Designing a nanobody against an Acetobacter OmpA-like domain

The target is an OmpA-like domain-containing protein from Acetobacter, possibly just one domain of it.

Target sequence: MAFHFVPQSDQLSSGQEGELDKIVRKRPNGPLVIRGFGDAASLSAQDQSDAVRLGLLRAKRLASELSKRGVPAPTITVRSDAFGTGAKVIVP

Starting nanobody: QVQLQESGGGLVQAGGSLRLSCVASGRNLSTNIMVWFRQAPGKERKFVAAIQEEITIYAESVKGRFTISRDNAKNTVHLQMNSLKPEDTAVYYCHSFALRGPESYWGKGTQVTVSS

Here is the predicted structure of the unmutated complex.
């Protein structure tokens, strides 16, 4: 399930609470994998570093939102990728 | 004041292994994102692997062959490189930056040369 963020930010765009609720209803006890994407525009080392950071922050944001809704934190795996935008919650 | 020093590079035959270390001094970097980059002659620096806390991230070209790990007691990050190929020949750089805020440091690099 894909999620959207404010550009270049780890702030979730509004109106996605229903999608989080669907995931929790389907998988209240996990396991879940979250891939955060970092908006990398180029292969430069600086852009890749910034993108790894942003991807981690986005994935950690979604993990926090799911944990607040009762998904146990140890069942959530966080990953980051430099290229792409937003984040995805994946059922392994 | 903060310095990153890479070590463990050298010449190795294809199929061999090397273990790189990046030792940080001047401050505790245990919560920073620690990244290995590599730069082949005439190419841009490319991402190899990263670690933040227990989260590890690998470039596709090195998955299954390279392992990044961290020893917070020694303020050190390692890159275990197995099944080395000539294509892995590069200068390997350590980069440290904060998850939040402007902190960023680079090492000066260590040469890895893989011969046929």
């Amino acid at each position: 399930m894909a999620f959207h963020f404010v550009p270049q930010s780890d702030q979730l765009s509004s109106g996605q609470e229903g999608e989080l609720d669907k995931i929790v209803r389907k998988r209240p006890n996990g396991p879940l994998v979250i891939r955060g994407f970092g908006d990398a525009a180029s292969l430069s080392a600086q852009d890749q570093s910034d993108a790894v950071r942003l991807g981690l922050l986005r994935a950690k944001r979604l993990a926090s939102e799911l944990s607040k809704r009762g998904v146990p934190a140890p069942t959530i795996t966080v990953r980051s990728d430099a290229f792409g935008t937003g984040a995805k919650v994946i059922v392994p | 004041q903060v310095q990153l020093q890479e070590s463990g590079g050298g010449l190795v035959q294809a199929g061999g292994s090397l273990r790189l270390s990046c030792v940080a001094s001047g401050r505790n970097l245990s919560t920073n994102i620690m990244v290995w980059f590599r730069q082949a002659p005439g190419k841009e620096r490319k991402f190899v692997a990263a670690i933040q806390e227990e989260i590890t991230i690998y470039a596709e070209s090195v998955k299954g062959r390279f392992t990044i790990s961290r020893d917070n007691a020694k303020n050190t990050v390692h890159l275990q490189m197995n099944s080395l190929k000539p294509e892995d020949t590069a200068v390997y750089y350590c980069h440290s930056f904060a998850l939040r805020g402007p902190e960023s440091y680079w090492g000066k690099g260590t040469q890895v040369t893989v011969s046929s």

The site is a helical face running from target Ala45 to Arg61, flanked by a strand (Val78 to Ser80) and a loop bearing Asp10. Numbering is sequential along each chain, with no antibody scheme applied. All structures and outcomes here are computed, and nothing is measured in a lab. Each mutant is compared with the parent sequence, the best design so far.

1. Problem: How does F97D in CDR3 compare with the parent sequence? Solution: It is predicted to underperform. Binder Phe97 packs against target Ser49 and Arg53. Aspartate trades this for a salt bridge to Arg53, but lies near the target's negative Asp50, and the backbone of binder Ala98 loses its hydrogen bond to Arg53. Repulsion and lost packing probably outweigh the new attraction.

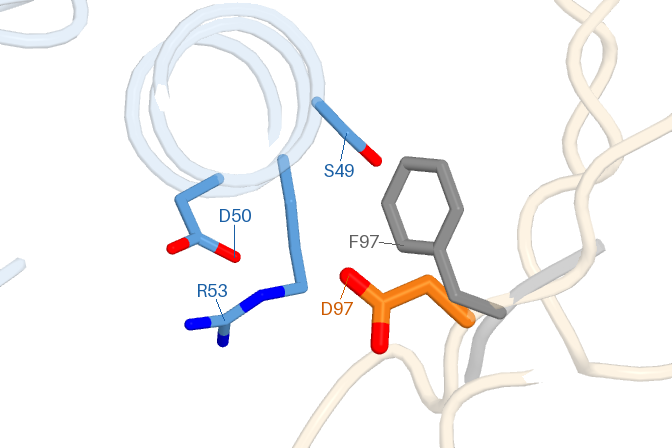
F97D beside target Ser49, Asp50 and Arg53, with the old side chain gray, the new one orange and target residues blue. The close-ups each come from a single predicted structure, whose polar contacts are dashed; the text goes by what most predictions agree on, which may be fewer bonds.

2. Problem: Is L99Y in CDR3 enhancing, neutral or detrimental for affinity? Solution: Detrimental, by prediction. Tyrosine rests on target Leu56, Leu57 and Lys60, just as leucine does, but the salt bridge from binder Glu53 to Lys60 disappears. The larger ring may disturb that neighboring pair.

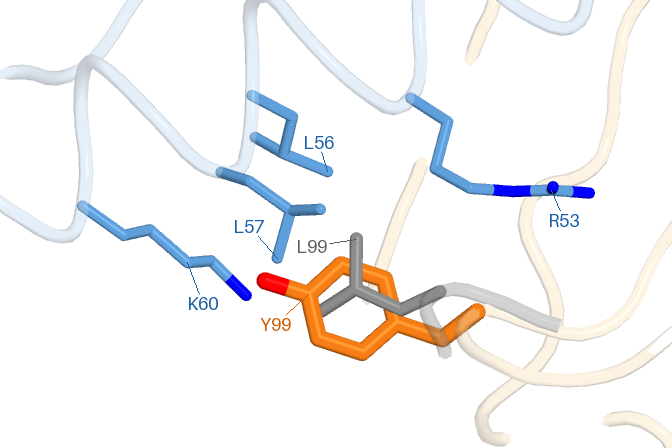
L99Y with target Arg53, Leu56, Leu57 and Lys60.

3. Problem: Is Q52N in CDR2 a good idea for binding? Solution: No, predicted binding drops sharply. Binder Gln52 lies against target Leu56 and hydrogen-bonds to Lys60. Asparagine offers the same amide on a shorter arm and may fall short of the lysine, though the mutant has no reliable modelled pose to confirm this.

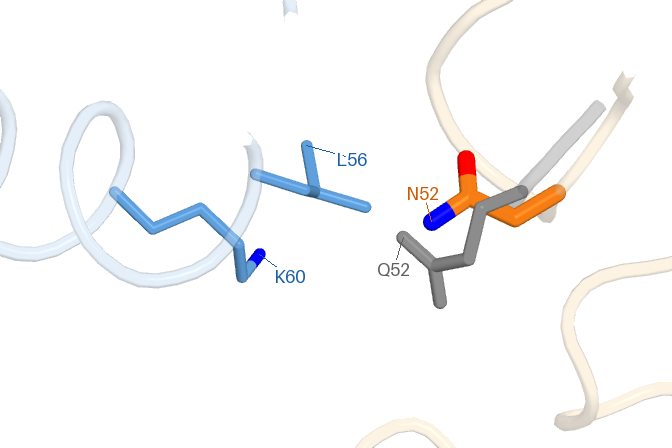
Q52N with target Leu56 and Lys60.

4. Problem: How do I55V in CDR2 and R100F and G101T in CDR3 fare together? Solution: They are predicted to fall far behind the parent sequence. Binder Val55 keeps isoleucine's contacts with target Leu56 and Val78. Phe100 still touches target Leu57 but cannot form arginine's salt bridge to Asp10. Thr101 makes no lasting contact, and binder Ile57 leaves target Leu56. The missing bridge is a plausible cause, but is not tested alone.

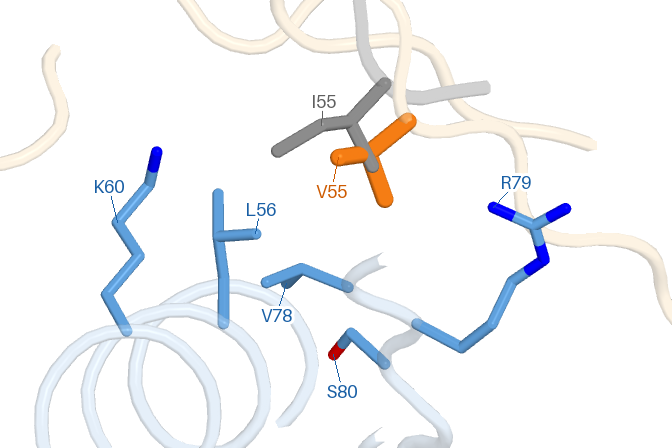
I55V with target Leu56, Lys60 and Val78 to Ser80.

5. Problem: How would you classify the CDR3 mutations H95R, R100K and G101S? Solution: As detrimental to predicted affinity. Binder Arg95 keeps histidine's hydrogen bond to target Ser49 and adds another to Gln46. However, Lys100 touches target Leu57 without bridging to Asp10, Ser101 finds no steady partner, and binder Ala98 loses its backbone bond to target Arg53. Positive charge alone seems insufficient to preserve the bridge.

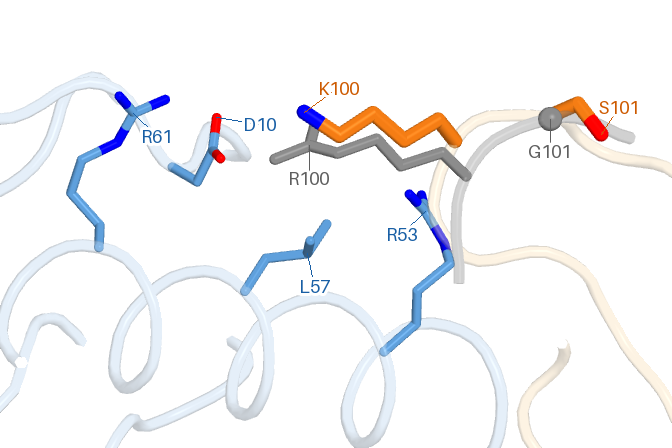
R100K and G101S with target Asp10, Arg53, Leu57 and Arg61.

6. Problem: Are Q52N and I57V in CDR2, plus F97L, a good idea? Solution: No, modelled binding falls. Binder Asn52 stays on target Leu56 but lacks the hydrogen bond to Lys60, while Val57 keeps target Ser80 and gives up Leu56. Leu97 retains phenylalanine's contacts, and the backbone of binder Gly101 gains a bond to target Arg53. The loss is milder than with Q52N alone, so the other mutations may partly compensate.

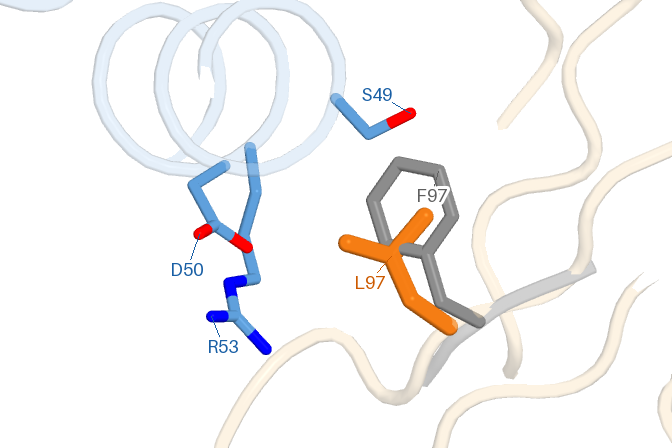
F97L with target Ser49, Asp50 and Arg53.

7. Problem: How does the combination of Q52E, F97E and A98W compare with the parent sequence? Solution: It is expected to do far worse. Binder Glu52 turns the hydrogen bond to target Lys60 into a salt bridge. Glu97 hydrogen-bonds to target Ser49, but leaves Arg53 and sits near Asp50. Trp98 only grazes Arg53, without alanine's backbone bond. An acid at 97 again looks unsuitable, although the blame cannot be separated.

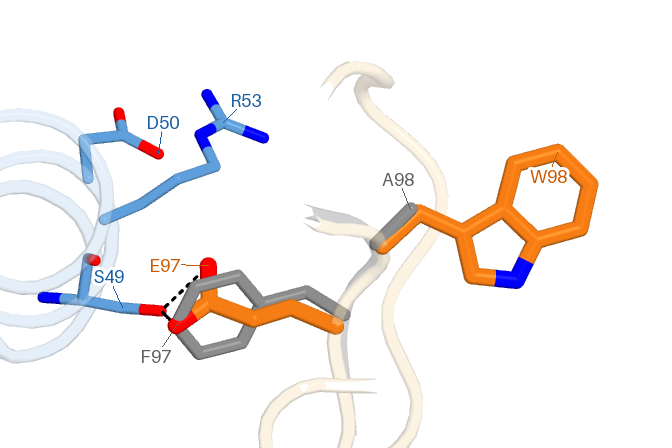
F97E and A98W with target Ser49, Asp50 and Arg53.

8. Problem: Are I55F, A98G and L99V together enhancing, neutral or detrimental? Solution: Strongly detrimental in the prediction, which yields no trustworthy pose. In the parent sequence, binder Ile55 and Leu99 both cover target Leu56, and Ala98 bonds to target Arg53. A bulky ring, a more flexible backbone and a shorter side chain could each upset this arrangement.

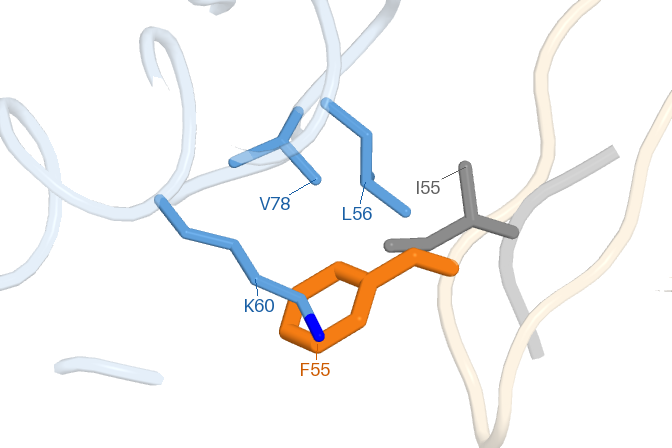
I55F with target Leu56, Lys60 and Val78.

9. Problem: Is L99T a good idea for binding? Solution: No, computed binding drops steeply. Binder Thr99 makes a backbone hydrogen bond to target Arg53, but leucine's packing on Leu56, Leu57 and Lys60 is gone. Binder Glu53 also loses its salt bridge, and Ala98 its backbone bond. Taken with L99Y, this suggests that the patch prefers a medium-sized hydrophobic side chain.

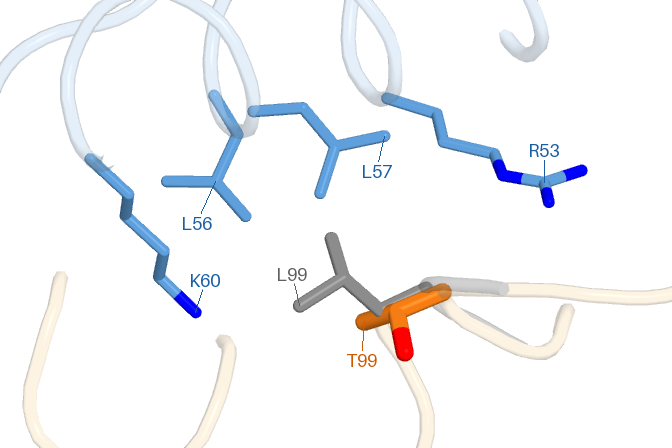
L99T with target Arg53, Leu56, Leu57 and Lys60.

10. Problem: How do H95S, A98H and R100V affect the binder? Solution: The mutant is predicted to underperform badly, and its placement is uncertain. In the parent sequence, these CDR3 positions make polar links to target Ser49, Arg53 and Asp10, respectively. Valine cannot supply a salt bridge and serine has less reach than histidine, so several anchors may fail together.

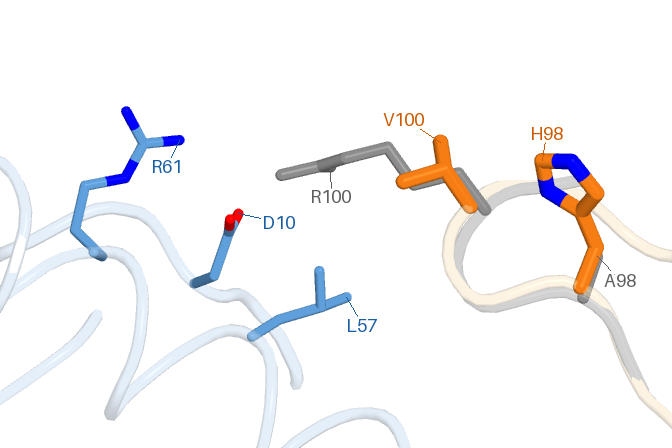
R100V and A98H with target Asp10, Leu57 and Arg61.

11. Problem: How would you classify F97L on its own? Solution: As enhancing predicted affinity, so this mutant becomes the parent sequence. Like phenylalanine, binder Leu97 packs against target Ser49 and Arg53. Binder Gly101 gains a backbone hydrogen bond to Arg53, although Ile57 loses touch with target Leu56 and Leu99 with target Lys60. A smaller, uncharged side chain may let CDR3 settle better against the helix.

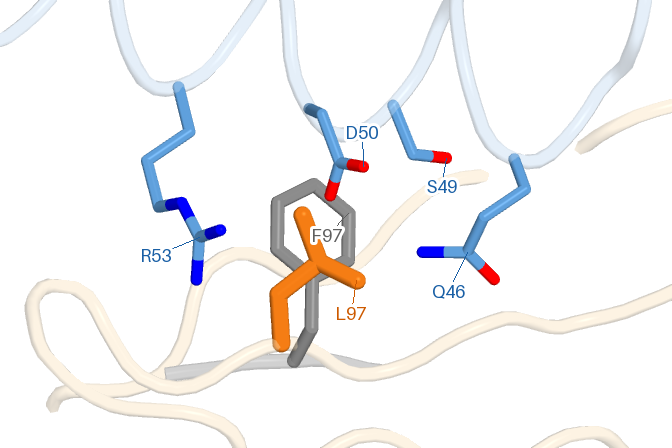
F97L with target Gln46, Ser49, Asp50 and Arg53.

12. Problem: Are I57L, L99V and R100Q a good idea? Solution: No, predicted binding falls a long way. Binder Leu57 adds target Arg79 to the existing Ser80 contact. Yet Val99 and Gln100 only brush the helix, giving up firm packing on target Leu57 and the bridge to Asp10. These CDR3 losses probably outweigh any gain on the strand.

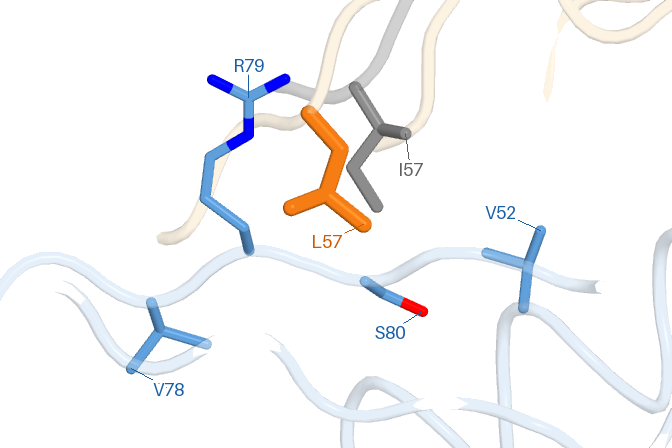
I57L with target Val52 and Val78 to Ser80.

13. Problem: How do Q52Y and E54T in CDR2, with R100Y, compare with the parent sequence? Solution: They are predicted to underperform. Binder Tyr52 lies against target Leu56 and Lys60 without glutamine's hydrogen bond. Tyr100 keeps target Leu57 but loses Asp10, and position 54 has no steady contact before or after. Aromatic packing appears to be a poor substitute for these polar links.

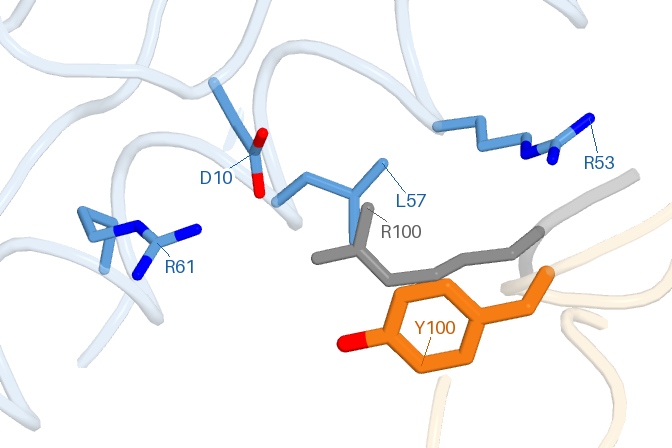
R100Y with target Asp10, Arg53, Leu57 and Arg61.

14. Problem: Is I33V in CDR1, combined with I57L and L97V, enhancing, neutral or detrimental? Solution: Enhancing, by prediction, and all these mutations enter the parent sequence. Binder Val33 keeps target Arg53 and Leu56, Leu57 adds target Arg79, and Val97 keeps Ser49 while releasing Arg53. Binder His95 now packs on target Gln46 and Ser49 and gains a hydrogen bond to Gln46. Meanwhile, binder Phe47 leaves target Val52, and Ala98 and Gly101 lose their backbone bonds to Arg53. Smaller side chains may let His95 approach more closely, but no single mutation can take the credit.

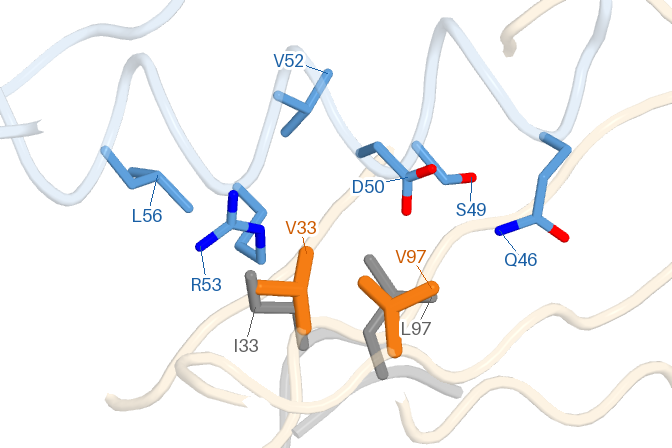
L97V and I33V with target Gln46, Ser49, Val52, Arg53 and Leu56.

15. Problem: Is L57V, with A98S and S104N in CDR3, a good idea? Solution: No, modelled binding drops heavily. Binder Val57 no longer reaches target Arg79, Ser98 skims Arg53 as alanine does, and Asn104 loses serine's hydrogen bond to target Gln46. Binder Phe47 regains target Val52, but His95 and Val97 lose their packing on the helix. The fit around Gln46 and Ser49 seems to loosen.

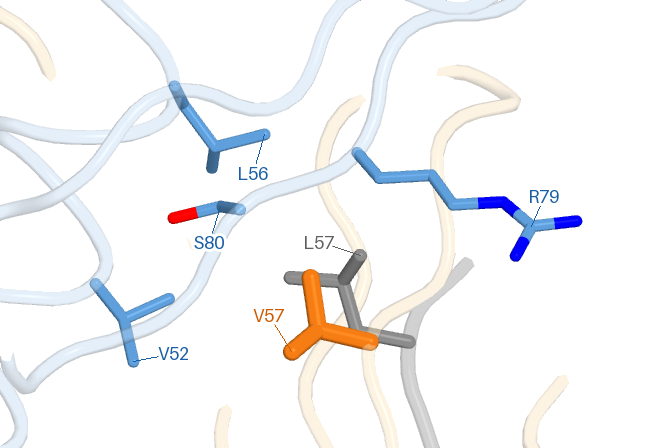
L57V with target Val52, Leu56, Arg79 and Ser80.

16. Problem: How do Q52N, L99K and S104Y affect the binder? Solution: They are expected to leave it far behind the parent sequence, with no dependable pose. Binder Gln52 and Ser104 normally hydrogen-bond to target Lys60 and Gln46, and Leu99 rests on target Leu57. The mutations put all of these at risk, and Lys99 may also be repelled by target Arg53 and Lys60.

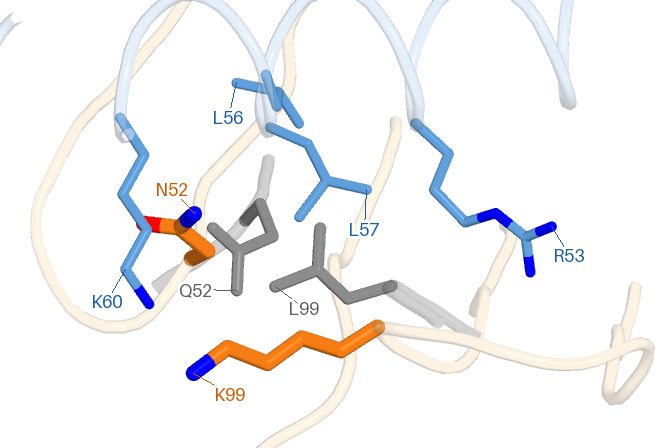
L99K and Q52N with target Arg53, Leu56, Leu57 and Lys60.

17. Problem: How would you classify V35Y in CDR1, A50L in CDR2 and R100W together? Solution: As strongly detrimental to predicted affinity, with no convincing pose. Binder Val35 and Ala50 only lightly touch target Ser49 and Val52, but that need not mean there is room to grow. Larger side chains may crowd the helix, while Trp100 removes the charge that pairs with target Asp10.

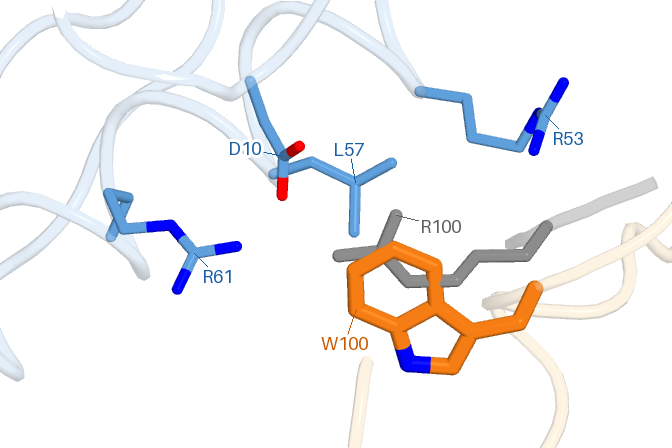
R100W with target Asp10, Arg53, Leu57 and Arg61.

The best design is mutant 14, which differs from the start by I33V, I57L and F97V. It is predicted to bind far better than the starting nanobody, and its modelled interface is confident.

Final sequence: QVQLQESGGGLVQAGGSLRLSCVASGRNLSTNVMVWFRQAPGKERKFVAAIQEEITLYAESVKGRFTISRDNAKNTVHLQMNSLKPEDTAVYYCHSVALRGPESYWGKGTQVTVSS

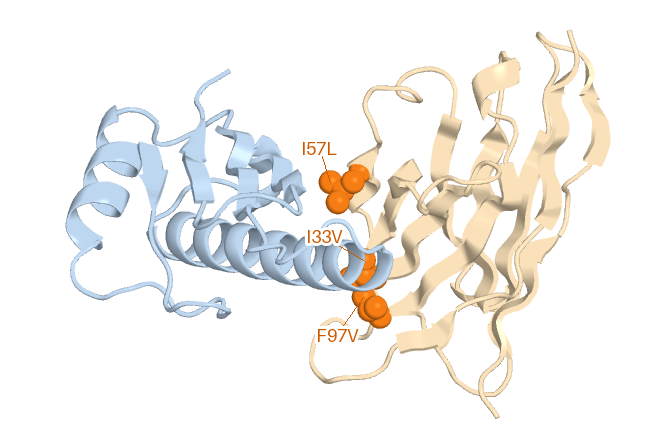
The final complex, with the target pale blue, the binder pale orange and side chains that differ from the start as orange spheres.

Against this target, the predictions favor compact hydrophobic side chains along the helix, surrounded by polar anchors. Binder Val33 and Ile55 cover target Leu56, Leu99 covers target Leu57, and Val97 sits on target Ser49. Binder Leu57 reaches the strand, while framework Phe37, Arg45 and Trp106 gather around target Ala45.

The favored anchors are binder Gln52 and Glu53 for target Lys60, His95 for target Gln46 and Ser49, and Ser104 for Gln46. Binder Arg100 bridges to target Asp10 and looks worth keeping despite the nearby target Arg61, though it is only ever replaced alongside other mutations.

The predictions disfavor an acid at binder position 97, a shorter amide at 52, and an aromatic or small polar residue at 99. With less certainty, since the evidence comes from combined mutations, they also disfavor added bulk at 35, 50, 55 and 98.